A surface crowded with charges of both signs is awkward to bind, because a side chain that complements one residue may repel its neighbor. This site on 2'-deoxynucleoside 5'-phosphate N-hydrolase 1, from the Parcubacteria group, is such a surface: a loop and an adjoining helix where acidic and basic residues surround a few nonpolar ones.

The target sequence: MKKKLYIGCALTNIPVDKRKILLEMIVKIKKELSNHFEILEFLGVDDLGTDRPFSPREIYNFDIKECLMKTDYFLAICDYPALGLGYEIATAVEKRGIPVLALAHKDSKVSRCIVGIDHPNFHFMYYDSVEDIIEKTFKTLTN

The starting antibody Fv: VH: QVQLVQSGAEVKKPGASVKVSCKASGYTFTDHKIHWVRQAPGQGLEWMGYIDPKTGETKYNEKFRGKATMTSDTSASTAYMELSSLRSDDTAVYYCAREGRDSSAMDYWGQGTTVTVSS VL: DIVMTQSPSTLSASVGDRVTITCKASQDIYMVLAWYQQKPGKAPKLLISDADYLESGVPSRFSGSGSGTEFTLTISSLQPDDFATYFCQQYKKWHITFGQGTKLEIK

Predicted structure:
Amino acid sequence: MKKKLYIGCALTNIPVDKRKILLEMIVKIKKELSNHFEILEFLGVDDLGTDRPFSPREIYNFDIKECLMKTDYFLAICDYPALGLGYEIATAVEKRGIPVLALAHKDSKVSRCIVGIDHPNFHFMYYDSVEDIIEKTFKTLTN
Amino acid sequence: QVQLVQSGAEVKKPGASVKVSCKASGYTFTDHKIHWVRQAPGQGLEWMGYIDPKTGETKYNEKFRGKATMTSDTSASTAYMELSSLRSDDTAVYYCAREGRDSSAMDYWGQGTTVTVSS
Amino acid sequence: DIVMTQSPSTLSASVGDRVTITCKASQDIYMVLAWYQQKPGKAPKLLISDADYLESGVPSRFSGSGSGTEFTLTISSLQPDDFATYFCQQYKKWHITFGQGTKLEIK
Repeated sequence: MKKKLYIGCALTNIPVDKRKILLEMIVKIKKELSNHFEILEFLGVDDLGTDRPFSPREIYNFDIKECLMKTDYFLAICDYPALGLGYEIATAVEKRGIPVLALAHKDSKVSRCIVGIDHPNFHFMYYDSVEDIIEKTFKTLTN
Repeated sequence: QVQLVQSGAEVKKPGASVKVSCKASGYTFTDHKIHWVRQAPGQGLEWMGYIDPKTGETKYNEKFRGKATMTSDTSASTAYMELSSLRSDDTAVYYCAREGRDSSAMDYWGQGTTVTVSS
Repeated sequence: DIVMTQSPSTLSASVGDRVTITCKASQDIYMVLAWYQQKPGKAPKLLISDADYLESGVPSRFSGSGSGTEFTLTISSLQPDDFATYFCQQYKKWHITFGQGTKLEIK
């Protein structure tokens, strides 16, 4: 029986070309991890299979109630800042107490409040490739 | 206060057309989709389609494609639904309903328009 | 299309009873479900959105629960004003579908 993994990433309000690169990366991560985890969906850009725009309360209900509150692990891709991602990290660490791995590309600037989280279930690291993300996810979240 | 006021009851013969209006007040008309829902006598609710007044986008239940035409006039804050080539089984109450903004449920409904098709 | 199936089709109950009405979706709709009340000759009225969010002005004796494919509407202590037909509706996809309705009648 597979453990559940939710992947969070800021996709809104970033340049279109950067968003496309992030989406392609997320798809690859999901494909590689799906043999070992049940990947929970998150709402955002159309690659989540939505056929209509969702309202704010629907997005909250999907991301928080259906995903974050039900997941066993949380992988946060922190390359770009977003209030929603910060809320998700805080909820996973402080309310759920589940294992959280926050990753950012080595050139990213991440809020010091996030980098400085001091909880035994929380880890922050930099990555330099998709393969690096996958390796760190297995090493950090499965033990 | 949000209100949707529909045009009055219609009696039509088979083959005719009817245009039902739905005038909105108490909110910004272009911020909300307008849905059309049919209820035949003694039956449940059947979704017909919607129009987005901001863009003009329409989506139809395939059952009503070619039968129903949904339009809006933003200057009059009014949505319209025209039914063509009426048959006796088009006899029903027709509702307009506003899609909510915080949730996509239909939060306000018009009073309904009875369309009766008889020979 | 997402098929919504309500049960029971008709429910007889007395004032003061606790009643439940169920709605089953043919596929996972997460929590994207609304409940409506309709009285004879009147338009439907939204009671609950997103499975469990009680709309403004709706009495607290109404509650909703469920996610995925199975949902319930509960009236904790039935009042005379509650005898009506109840419909569920999914809005996960732009193609909207309603349940067939549950008529709540006085016993």

All structures and binding effects here were computed, and none was measured. Binder residues carry HC or LC for heavy or light chain, and unprefixed residues belong to the target. Numbering is sequential along each chain rather than by an antibody scheme. Each mutant was made from the current lead, initially the starting Fv.

The first mutant combined LC Y30S, LC V32L and LC Y53W. LC Y30 lay against F62, LC V32 grazed R52 and E58, and LC Y53 rested on R57. Predicted binding was essentially unchanged, so the swaps were dropped. The serine and tryptophan kept the old partners, while the leucine packed against F54 and E58. Elsewhere, gains such as a hydrogen bond from LC S67 to E66 may have offset losses such as the salt bridge between LC E55 and R57.

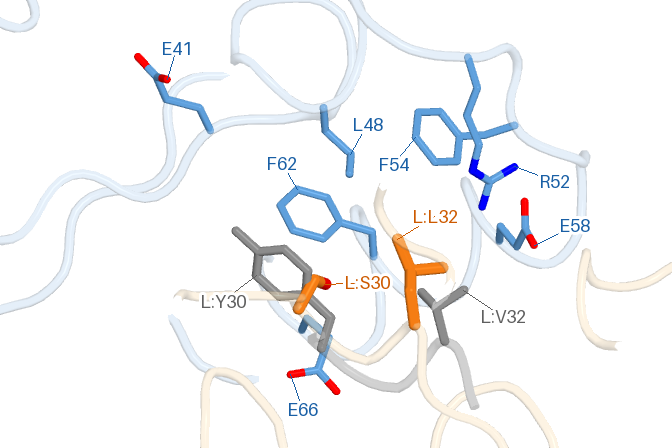
LC V32L and LC Y30S near F54, E58 and F62, with old side chains gray, new ones orange and target residues blue. Throughout, dashed lines are the polar contacts of just the one model drawn; the text goes by what most predictions agree on, which may be fewer bonds.

LC V32H changed only the CDR-L1 valine that brushed R52 and E58. The result was a large predicted loss, with no reliable placement of the Fv. Since leucine had been tolerated in combination, histidine's rigid, polar ring is a likelier cause than size alone.

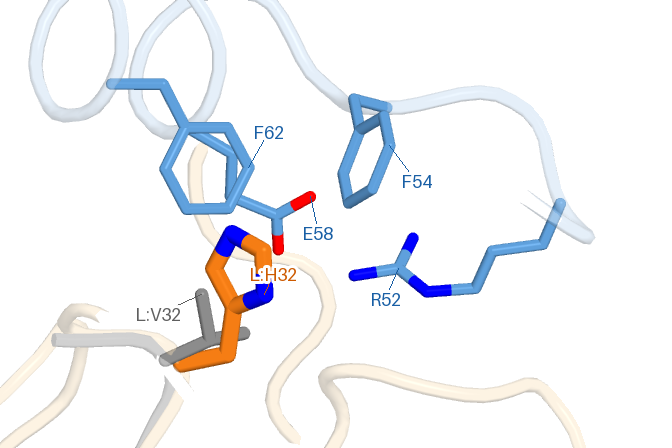
LC V32H overlaid on the earlier design's pose, with R52, F54, E58 and F62.

Next door, LC M31W replaced a methionine lying across E58, N61 and F62 on the helix. Predicted binding was reduced. The pose was uncertain, but a broad indole may follow the helix surface less easily than a flexible methionine.

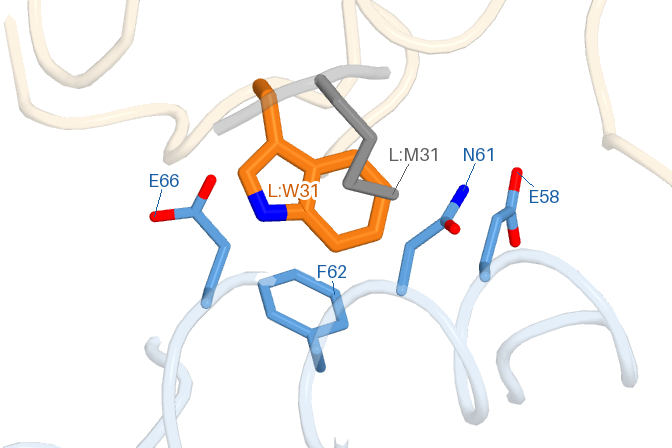
LC M31W beside E58, N61, F62 and E66.

LC D50K reversed the charge of a CDR-L2 aspartate that formed a salt bridge with R57 and a hydrogen bond to N61, while sitting near the like-charged E58. The swap was computed to be strongly unfavorable, and no dependable pose emerged. Pairing with R57 probably mattered more than any repulsion from E58.

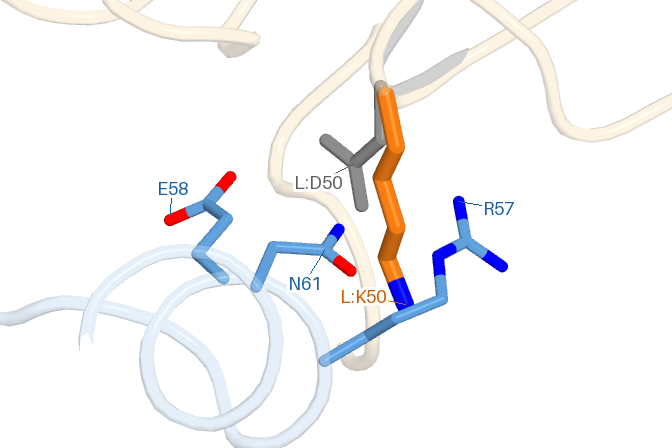
LC D50K overlaid on the earlier design's pose, with R57, E58 and N61.

HC R101Y, HC S104E and LC D50G came together. In CDR-H3, HC R101 skimmed S55 and P56, and HC S104 hydrogen-bonded to R52 and E58; LC D50 engaged R57 and N61. Predicted binding was sharply reduced, leaving the geometry unresolved. Removing an acid from R57 and adding one near E58 could each hurt, though the effects cannot be separated.

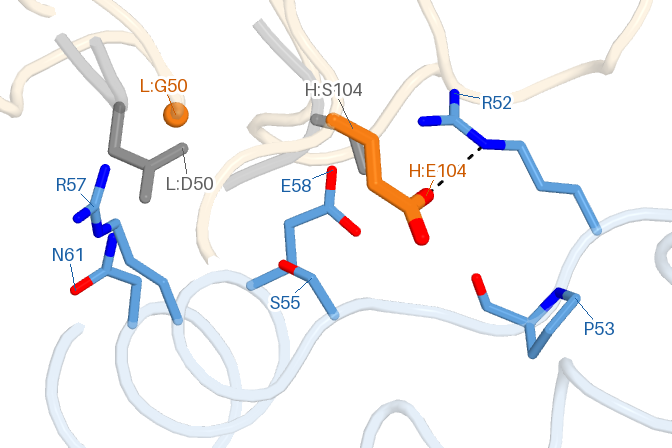
HC S104E and LC D50G with R52, R57, E58 and N61.

LC D50Q put a neutral amide in place of that same partner of R57 and N61. This brought a predicted loss, milder than with lysine. No pose could be trusted, but the trend suggests that losing the negative charge is costly and reversing it costlier.

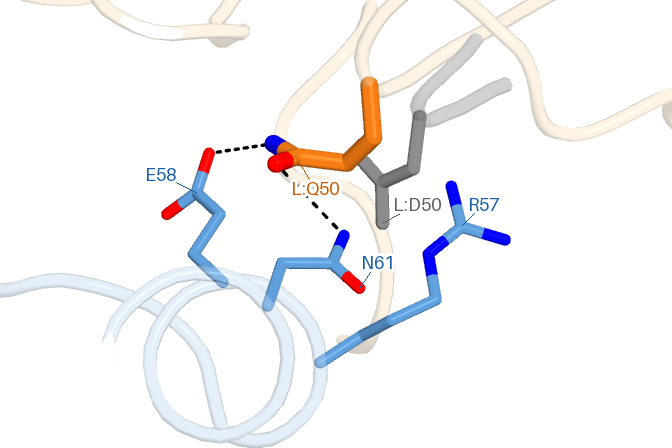
LC D50Q beside R57, E58 and N61.

Another mutant paired HC R101N, at the fringe of S55 and P56, with LC M31L, where methionine covered E58, N61 and F62. The pair was computed to be unfavorable, and its contacts were uncertain. Branched leucine might fit the helix poorly, but the heavy-chain swap could equally be responsible.

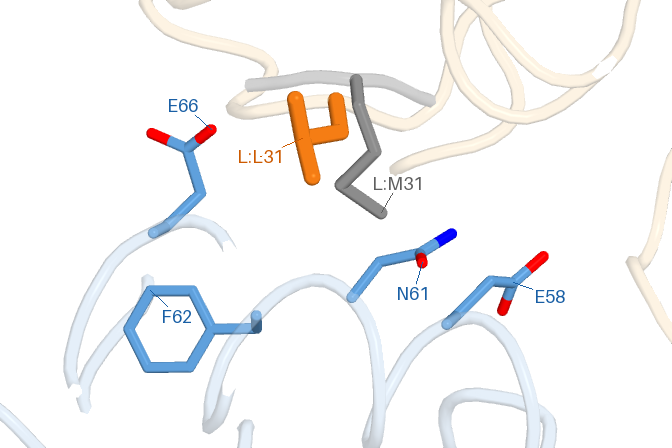
LC M31L beside E58, N61, F62 and E66.

LC Y53I and LC K93R altered the tyrosine resting on R57 and the CDR-L3 lysine lying against D51. Predicted binding was reduced, with no well-defined complex. R57 may prefer a flat ring, which would fit the earlier tolerance of tryptophan, but neither swap was tested alone.

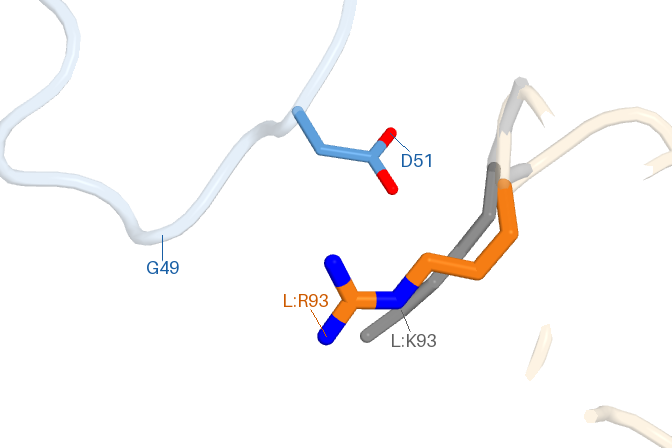
LC K93R overlaid on the earlier design's pose, with G49 and D51.

LC Y30F removed the hydroxyl from the ring that contacted F62. Predicted binding was improved, and this mutant became the current lead. The phenylalanine reached N61 and E66 as well as F62, and LC D50 gained packing against R57. Hydrogen bonds were lost from the HC D102 backbone to S55, from HC S103 to R57 and from the HC S104 backbone to E58. A ring seated more fully on the helix apparently outweighed them.

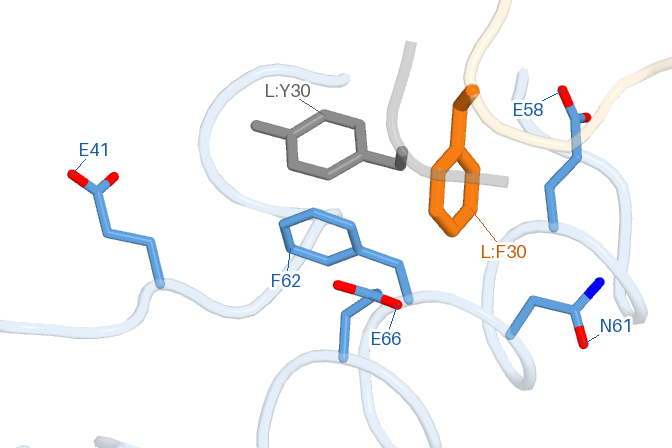
LC Y30F with N61, F62 and E66.

On that background, HC R101L and HC S103N changed two residues making only glancing contact, the arginine with P56 and the serine with S55 and R57. A large predicted loss followed, without a credible pose. Such light contacts do not explain it; an effect on the shape of CDR-H3 is possible.

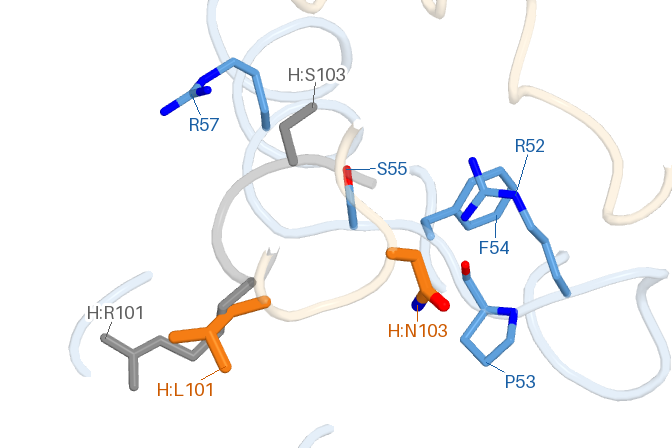
HC S103N and HC R101L overlaid on the earlier design's pose, with R52, S55 and R57.

The next mutant carried HC D102V, LC V32S and LC K92F. HC D102 shared a main-chain hydrogen bond with R57, LC V32 now leaned on E58, and LC K92 made a backbone hydrogen bond to R52. The combination was computed to be favorable, and all three swaps entered the current lead.

HC V102 kept its bond, added a backbone bond to S55 and packed against R57. LC S32 hydrogen-bonded to E58, against which LC Y91 also gained packing. LC F92 spread over L48, G49, T50 and F54, with backbone bonds to T50 and R52. Covering the loop's nonpolar patch and giving E58 a hydroxyl partner both seem helpful, although no single swap can take the credit.

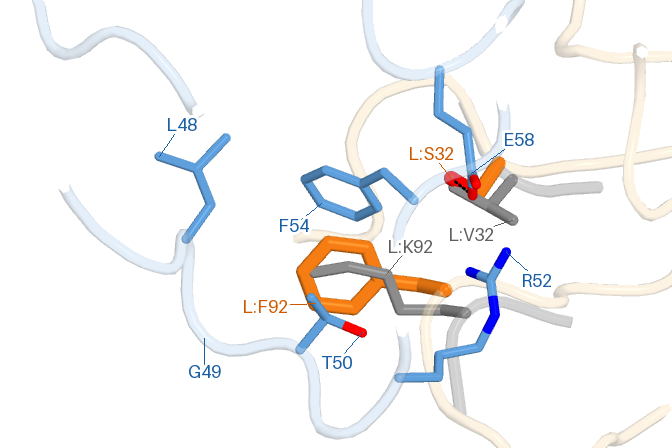
LC K92F and LC V32S with L48, G49, T50, F54 and E58.

LC D50Y returned to the CDR-L2 aspartate, whose contact by now was simply packing against R57. Predicted binding was greatly reduced, and the Fv could not be placed with confidence. As the other replacements had suggested, this position probably needs a short, acidic side chain.

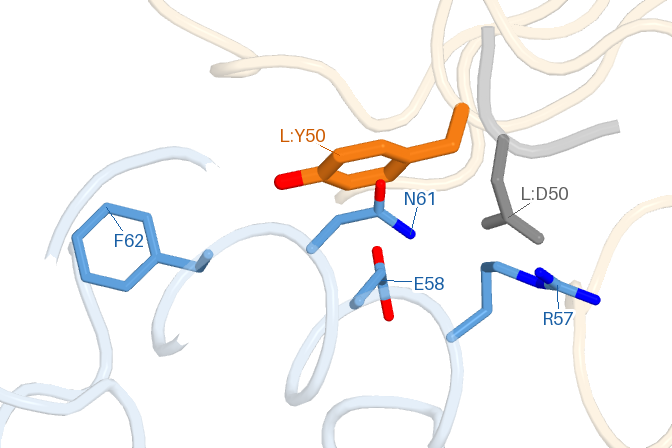
LC D50Y beside R57, E58, N61 and F62.

HC T55D was then combined with LC Y91F. The CDR-H2 threonine had no persistent target contact, while the tyrosine lay against E58 and bonded to R52 through its backbone. The pair gave a predicted gain and became the current lead. LC F91 made the same contacts and HC D55 still had no stable partner, so the contacts leave the gain unexplained.

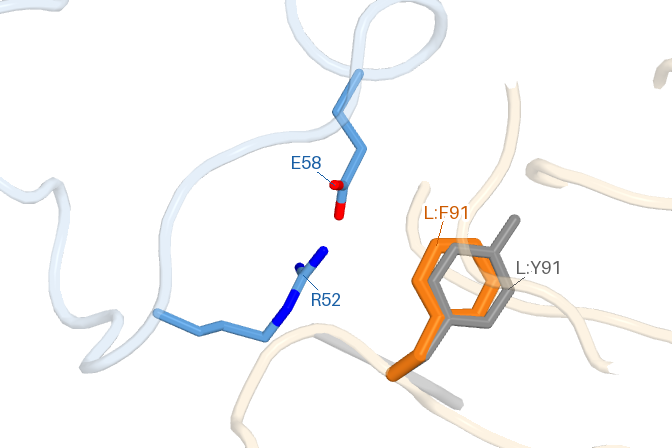
LC Y91F with R52 and E58.

LC F91M exchanged that new ring, a partner of E58 and R52, for a flexible chain. The swap was computed to be unfavorable. The backbone bond to R52 survived, but packing against E58 disappeared, as did the bond from HC S104 to R52 and the contact of LC F92 with F54. An aromatic ring here seems to brace its neighbors as well as touch the target.

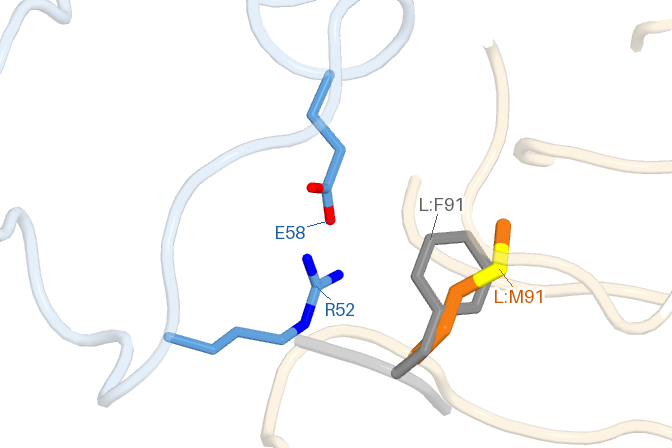
LC F91M with R52 and E58.

HC R101Y, LC F92L and LC K93H were tried together. The arginine just reached P56, the phenylalanine covered G49, T50 and F54 with a backbone bond to T50, and the lysine lay along D51. Predicted binding was reduced. HC Y101 packed against P56, but LC L92, though still bonded to T50, packed only against L48. LC H93 merely grazed R52, and LC W94 lost its backbone bond to D51. A looser hold on the target loop is the likely cause.

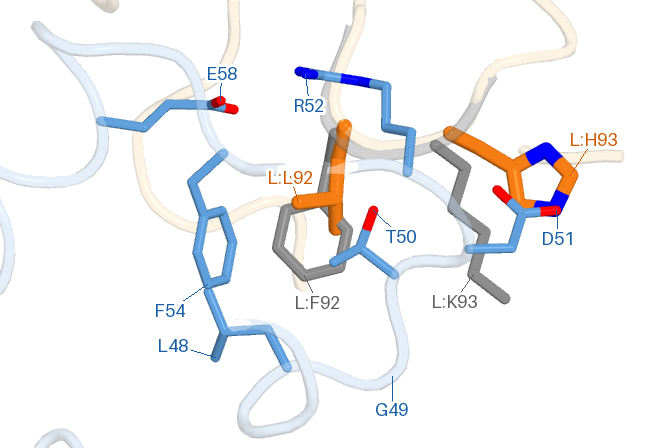
LC F92L and LC K93H with L48, G49, T50, D51 and F54.

HC S104Q and LC M31Y replaced a serine bonded to R52 and a methionine now resting on N61 and K65. The predicted loss was large. Yet the glutamine kept the R52 bond, packed against R52 and S55, and bonded to the P53 backbone. The tyrosine retained both partners and added packing and a hydrogen bond with E66, while HC E99 gained a salt bridge to R52. These contacts do not account for the loss; the larger side chains may have introduced strain or buried polar groups at a cost.

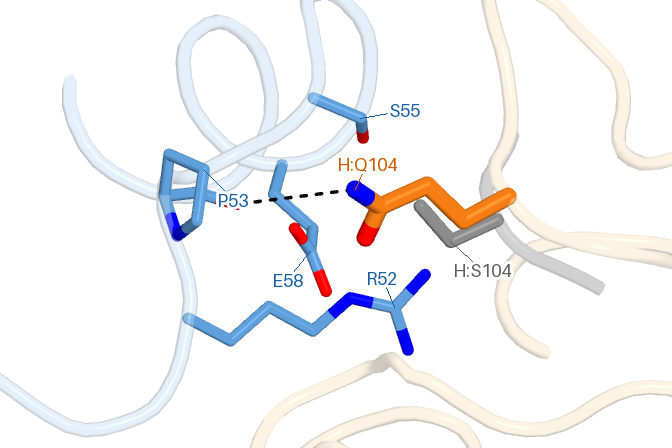
HC S104Q with R52, P53, S55 and E58.

The best design overall therefore carried HC T55D, HC D102V, LC Y30F, LC V32S, LC Y91F and LC K92F. Its predicted binding was greatly improved over the start, and its interface was modelled with confidence.

Its sequence: VH: QVQLVQSGAEVKKPGASVKVSCKASGYTFTDHKIHWVRQAPGQGLEWMGYIDPKDGETKYNEKFRGKATMTSDTSASTAYMELSSLRSDDTAVYYCAREGRVSSAMDYWGQGTTVTVSS VL: DIVMTQSPSTLSASVGDRVTITCKASQDIFMSLAWYQQKPGKAPKLLISDADYLESGVPSRFSGSGSGTEFTLTISSLQPDDFATYFCQQFFKWHITFGQGTKLEIK

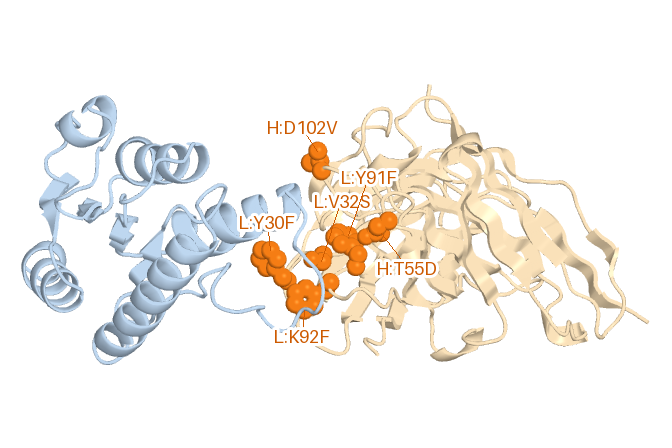
The whole final complex, with the target pale blue, the binder pale orange and side chains that differ from the start as orange spheres.

The predictions favor an interface carried mostly by the light chain. Along the helix, that means phenylalanine at LC 30 over N61, F62 and E66, flexible methionine at LC 31, a small hydroxyl at LC 32 for E58, and LC D52 opposite K65. R57 is best surrounded by the short acid LC D50, a ring at LC 53 and the valine at HC 102. Toward the loop, they favor aromatic rings at LC 91 against E58 and at LC 92 over G49, T50 and F54, with LC K93 and LC W94 holding D51 and a compact serine at HC 104 bonding to R52. Several of these preferences rest only on combined swaps or modelled contacts.

The clearest things to avoid are replacing LC D50, putting histidine at LC 32 or tryptophan at LC 31, and giving up the ring at LC 91. HC R101 and HC S104 are also best left alone, since every mutant that changed either showed a predicted loss, although always alongside other swaps.